A binder for this GNAT family N-acetyltransferase from Bacteroidota faced a mixed chemical problem: nonpolar patches to cover, charged side chains to accommodate, and exposed backbone groups that need new partners once water is displaced. A 72-residue minibinder was varied against this site, each trial starting from the best design so far, called the reference. All structures and effects on binding were computed predictions, not measurements.

Target sequence: MSLEIKTISSQQTLSVRHPILRKGRPIESCYFKGDDLKETFHLGAFNKEEIIGVISCYLSNGIHFTNGVNYQIRGVAVLEKFQKKGIGKALMLKTEKTLRTSNCNFVWLNARVNANEFYTKLQYEPIGSIFDVPEIGNHQCFFKKLN

Starting binder: MSFEDELFERLRAGMTPEEALEFLRENGSEDSPDYAFLQFLIQEYFFDENGKYIPEGKELYEKLKNLDFYEQ

Folding the sequences together gives this model.
Amino acid sequence: MSLEIKTISSQQTLSVRHPILRKGRPIESCYFKGDDLKETFHLGAFNKEEIIGVISCYLSNGIHFTNGVNYQIRGVAVLEKFQKKGIGKALMLKTEKTLRTSNCNFVWLNARVNANEFYTKLQYEPIGSIFDVPEIGNHQCFFKKLN
Amino acid sequence: MSFEDELFERLRAGMTPEEALEFLRENGSEDSPDYAFLQFLIQEYFFDENGKYIPEGKELYEKLKNLDFYEQ
């Protein structure tokens, strides 16, 4: 394993988003609103030349943040063969490092409640109420102050 | 002594980033649950801009080892 995490295009996310987040659906379901905006960035985890994990980050206040520069994380995915090797943690930490250079105040995301331990261990805090996403399950917004 | 114990002992004793990556490659198991995470930490977190080990790196690793998430 020779891991490297670097900036990729929105197009490069599709080979990981599709099998992990949108399995069995048309490739068009893998395009997220805002993927090509100037302030959006995407990171790819590579094993040598093969992209094996992705994460995307969008300039967005959501419903909980009203001041400053705030970003939403979406589309975190790691190919099944490469799961449980710490790549998700690496993608999250590299994203946070990148955001600190962008003068980001808060980073936030919506996660299934069963991911609570993971985000809490990364020092994220819950905010707002638990909410249901039909056919997917209960979710919680988590956030972290970066600056 | 475990692989991890020896790694962190050598890091405290002045191992360079390049030596740490070599040690991981030669002595680590690529199938272990945190191999890629250690590689990332050596590259991005364990060393300051002068290549000197940051002692808090072990605490970061210990807090997060064996924990992963791979879709959201």

The first trial combined binder substitutions E44D and L67G. E44, in the third helix, formed salt bridges with target K94 and K97, while L67, in the C-terminal tail, met target K89, E117, F118 and K121. The prediction was reduced binding. D44 kept only the K94 salt bridge and G67 made almost no contact, so either shortening could have been responsible.

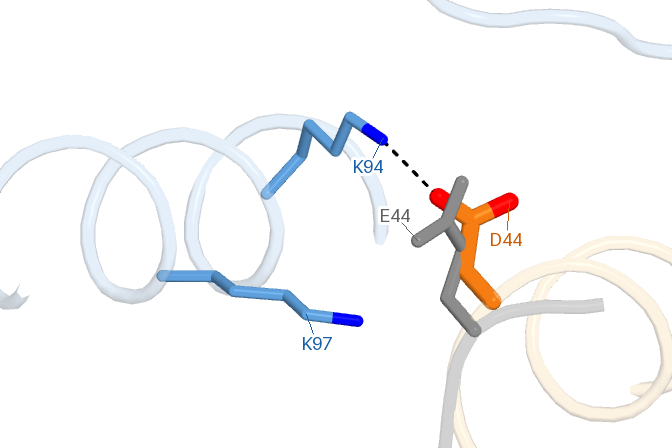
E44D beside target K94 and K97, with the old side chain gray, the new one orange and target residues blue. Each close-up shows one of several predicted models, with close polar atoms joined by dashes; the text goes by what most predictions agree on, which may be fewer bonds.

Next came P33A and L64A. Loop residue P33 grazed target K84 to G86, and L64, in the fourth helix, rested against target K121 and L122. Relative to the reference, the modelled interaction was far weaker. A33 gained backbone hydrogen bonds to target K85 and G86, but A64 lost the leucine's packing, and binder Y70 its backbone bond to target V78. Those losses probably outweighed the gains.

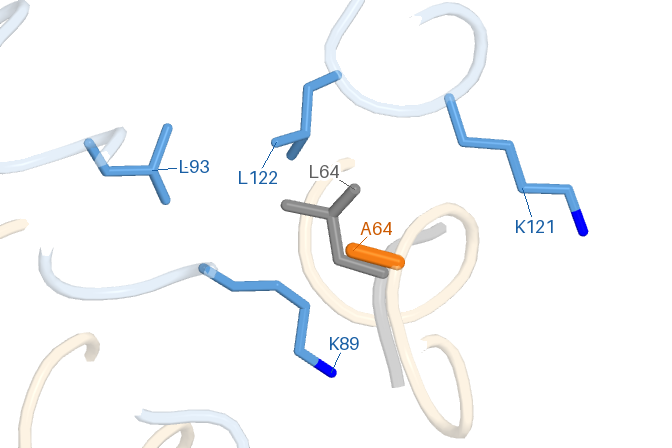
L64A with target K89, L93, K121 and L122.

The third trial paired A36V with F69L. A36, in the third helix, touched target K85, and tail residue F69 lay against target A115 and F118. The substitutions enhanced predicted affinity, and both entered the reference. V36 reached target M1 and L3, L69 settled among target V76, F118 and Y119, and binder E71 gained a salt bridge to target R112. Better nonpolar fit was a plausible cause, though neither substitution was tested alone.

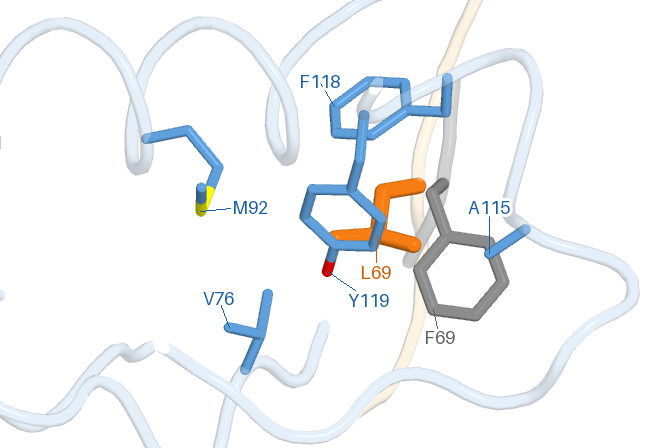
F69L among target V76, A115, F118 and Y119.

V36L and Q72E followed. V36 touched target M1 and L3, while the terminal Q72 paired its backbone with target V76 and contacted A111 and Y119. Computed affinity improved, and this variant became the reference. L36 additionally reached target S2, K85 and I87, and E72 added hydrogen bonds to target Y119 and the R112 backbone. The longer leucine may have filled space, and a carboxylate generally accepts hydrogen bonds more strongly than an amide.

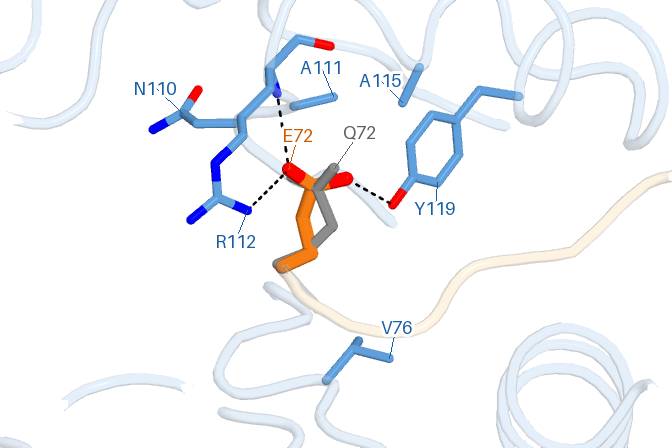
Q72E near target V76, A111, R112 and Y119.

In the fifth trial, L69Q and E72L altered two tail residues that both contacted target V76 and Y119. They left the binder's predicted hold looser. Q69 left the nonpolar cluster and merely brushed target K84, while L72 retained some packing but no hydrogen bonds. The site apparently preferred hydrocarbon at binder position 69 and a polar group at 72.

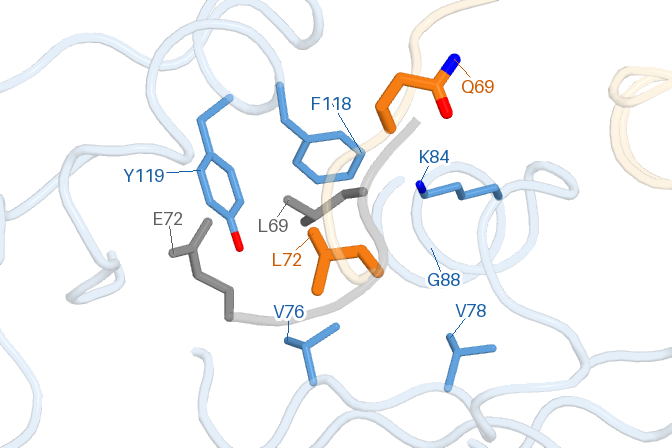
L69Q and E72L near target V76, K84, F118 and Y119, with the old binder superimposed on the new pose.

K63E and L67E introduced acids where both binder residues touched target K121, and L67 also met target E117. With these in place, the binder was expected to bind less well. E63 scarcely reached K121, and E67 formed a salt bridge with it but sat close to E117. Repulsion from that acid, along with lost packing, may have outweighed the new ion pair.

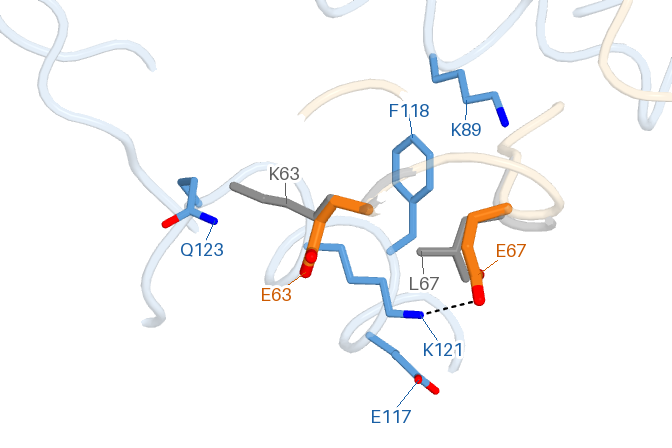
K63E and L67E near target K89, E117 and K121.

The seventh trial joined F40N to L64M. F40, in the third helix, lay among target I5, A90, L93 and K94, and L64 against target K121 and L122. The prediction was greatly reduced binding. The variant could not be placed reliably, so its contacts were unknown. A small amide would plausibly suit the ring's largely nonpolar surroundings poorly, but the methionine could also have contributed.

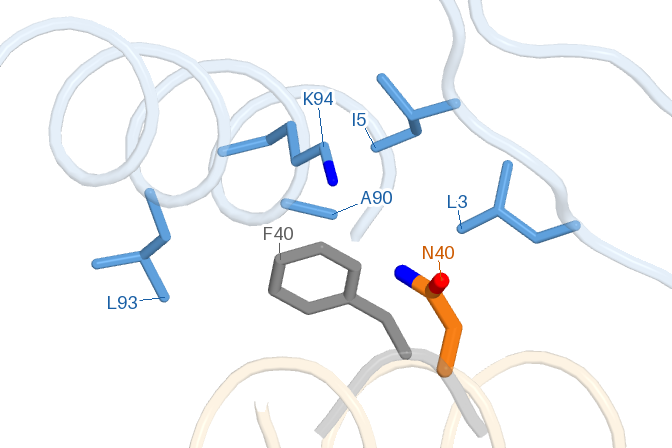
F40N among target I5, A90, L93 and K94, with the variant superimposed on the reference pose.

L64E and L67D replaced the two binder leucines that together covered target E117, K121 and L122. The modelled interaction was much weaker than that of the reference. E64 formed a salt bridge with K121 and D67 hydrogen-bonded to the target backbone from G86 to G88, but the binder shifted and its L36 lost target K85 and I87. The new polar bonds probably could not repay the lost packing and the cost of stripping water from two acids.

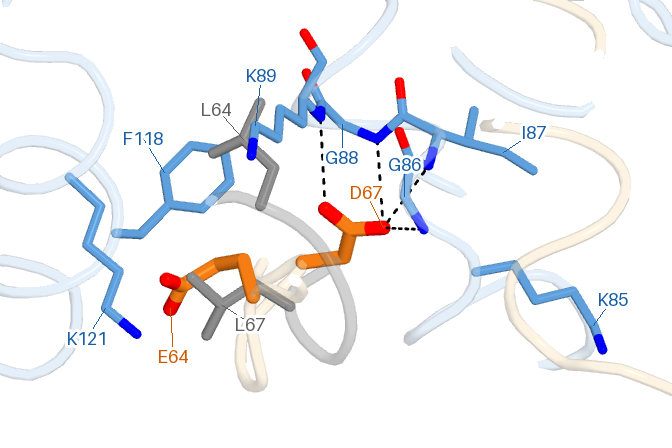
L64E and L67D near target G86, I87, G88 and K121, with the old binder superimposed on the new pose.

The ninth trial, L36A with E72Q, restored two starting residues. L36 had spanned the target's N-terminus, K85 and I87, and E72 had bonded to target R112 and Y119. The substitutions reduced predicted affinity. A36 reached only target M1 and K85, Q72 lacked both bonds, and binder E71 lost its salt bridge. This supported the reading of the fourth trial without separating the two positions.

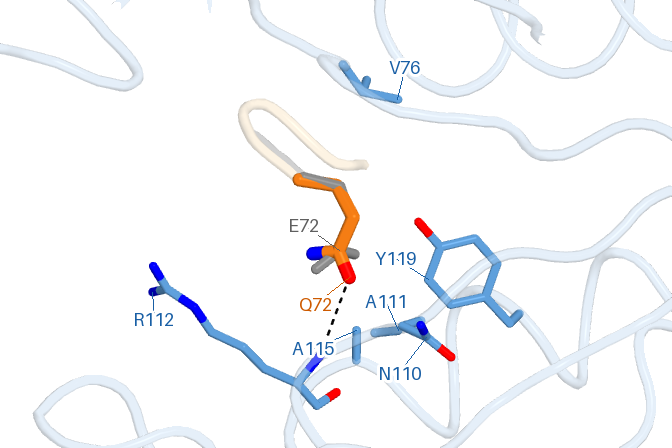
E72Q near target V76, A111, R112 and Y119.

Q39L and Y70N changed two partners of the target backbone: Q39 bonded to target L3, while Y70 bonded to target V78 and leaned on V78 and Q83. Computed affinity weakened. L39 exchanged its hydrogen bond for packing against target S2 and L3, and N70 made no lasting contact. The tyrosine ring may have helped hold the tail's backbone in register.

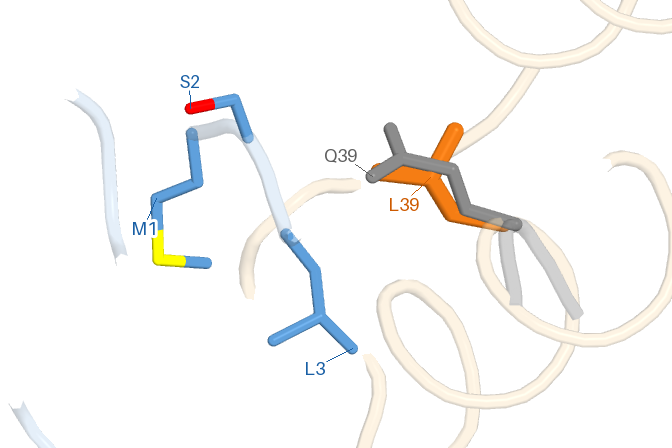
Q39L beside target M1, S2 and L3.

The eleventh trial combined F37A and E71V. F37, in the third helix, covered target K89 and L93, and E71 paired with target R112. The predicted hold became far looser. No dependable arrangement of the complex emerged, so the loss of an aromatic surface and an ion pair remained only a possible explanation.

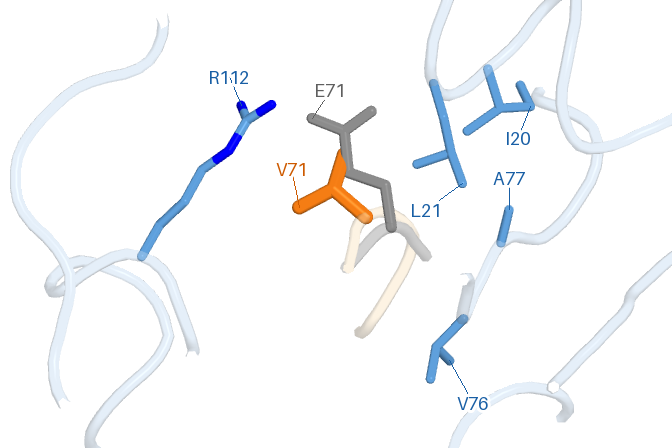
E71V near target I20, L21 and R112.

Y45W and E71R came next. Y45 contacted target L93 and hydrogen-bonded to its backbone, while E71 countered the charge of target R112. This variant was expected to bind much less well. W45 touched target L93 and K97 without the hydrogen bond, and R71 lay against target I20 instead of R112. Removing the hydroxyl and reversing the charge were both plausible costs.

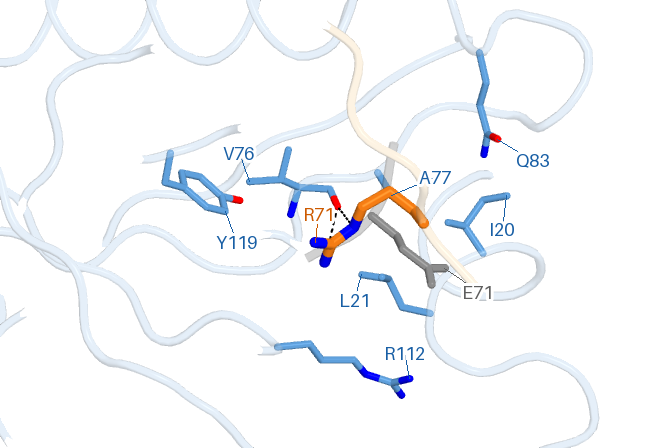
E71R near target I20, V76 and R112.

The thirteenth trial made F40I and D68F. F40 occupied the patch around target I5 and L93, and tail residue D68 hydrogen-bonded to the backbone of target G86, G88 and K89. Predicted binding fell sharply. I40 gained target L3 but lost L93 and K94, and F68 lay along target K84 to G86 without those bonds. Aspartate suits the free backbone NH groups at the start of a helix, which a phenyl ring presumably left unsatisfied.

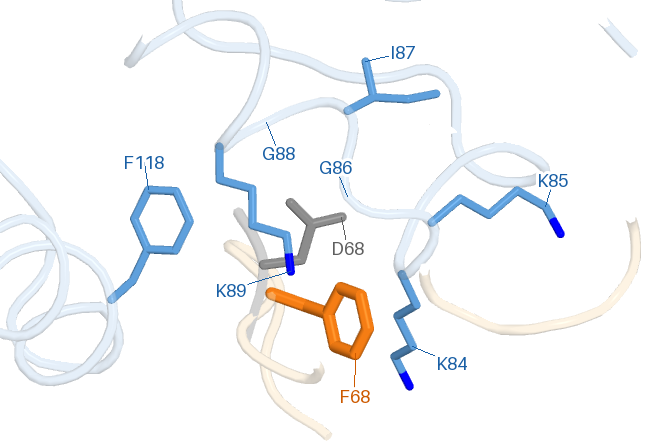
D68F beside the target segment from K84 to K89.

L36Q and L41I altered two leucines of the third helix, the first bridging the target's N-terminus to K85 and I87, the second only skimming target L93. The modelled interaction was far weaker than in the reference. Q36 kept just target M1 and K85, while I41 remained peripheral. Lost nonpolar contact at position 36 seemed the likelier cause, although a β-branched isoleucine might also have disturbed the helix.

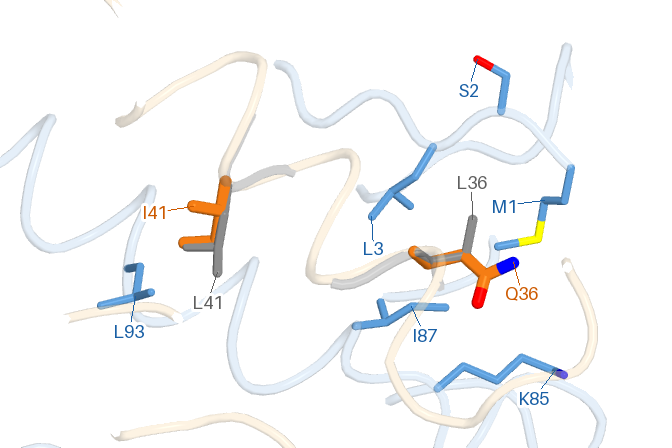
L36Q and L41I with target M1, L3, K85, I87 and L93.

L36H and F37M changed that same bridging leucine and the neighbouring ring over target K89 and L93. The substitutions greatly reduced predicted affinity. Both new residues kept broad contact and added backbone hydrogen bonds, so their own contacts did not explain the result. The cost may have lain further along the helix, where binder F40 lost target I5 and binder Y45 lost target L93.

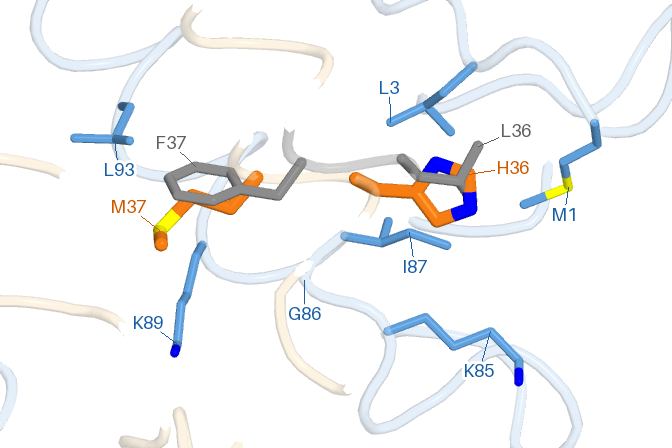
L36H and F37M near target K85, G86, I87, K89 and L93.

L41M and L64K replaced one leucine at the fringe of target L93 and another against target K121 and L122. Computed affinity weakened severely. The binder's placement was too uncertain to assign contacts, though a new positive charge near target K89 and K121 could well have been repelled.

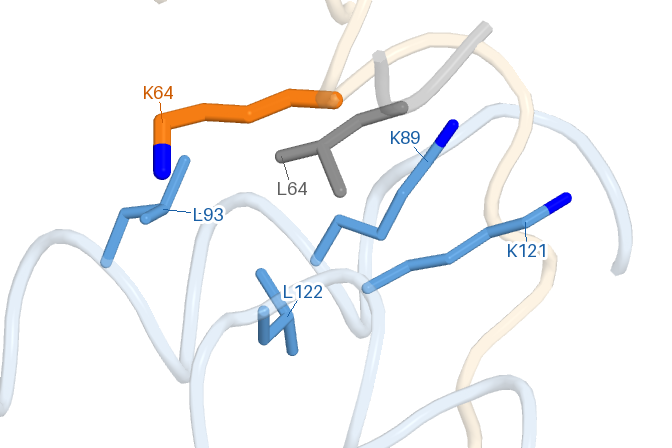
L64K with target K89, L93, K121 and L122.

The best design by prediction was that of the fourth trial, which differed from the start by A36L, F69L and Q72E: MSFEDELFERLRAGMTPEEALEFLRENGSEDSPDYLFLQFLIQEYFFDENGKYIPEGKELYEKLKNLDLYEE

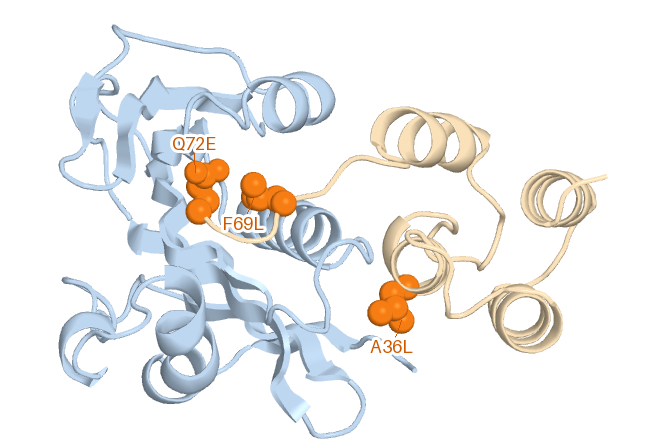
The whole final complex, with the target pale blue, the binder pale orange and side chains that differ from the start as orange spheres.

The predictions favored a binder that combined nonpolar anchors with precisely placed acids, although paired substitutions left each position's share uncertain. On the binder's helices, they favored leucine at 36 between the target's N-terminus and I87, phenylalanines at 37 and 40 around target L93, and leucine at 64 against target K121 and L122, with polar support from binder Q39, E44 and Y45. In the tail, they favored leucines at 67 and 69, tyrosine at 70, and carboxylates at 68, 71 and 72, facing the target's backbone around G88, its R112 and its Y119, respectively. They disfavored trimming the anchors to small residues, making them polar, removing the tail's acids, and trading nonpolar contact for a salt bridge simply because a target lysine lay nearby.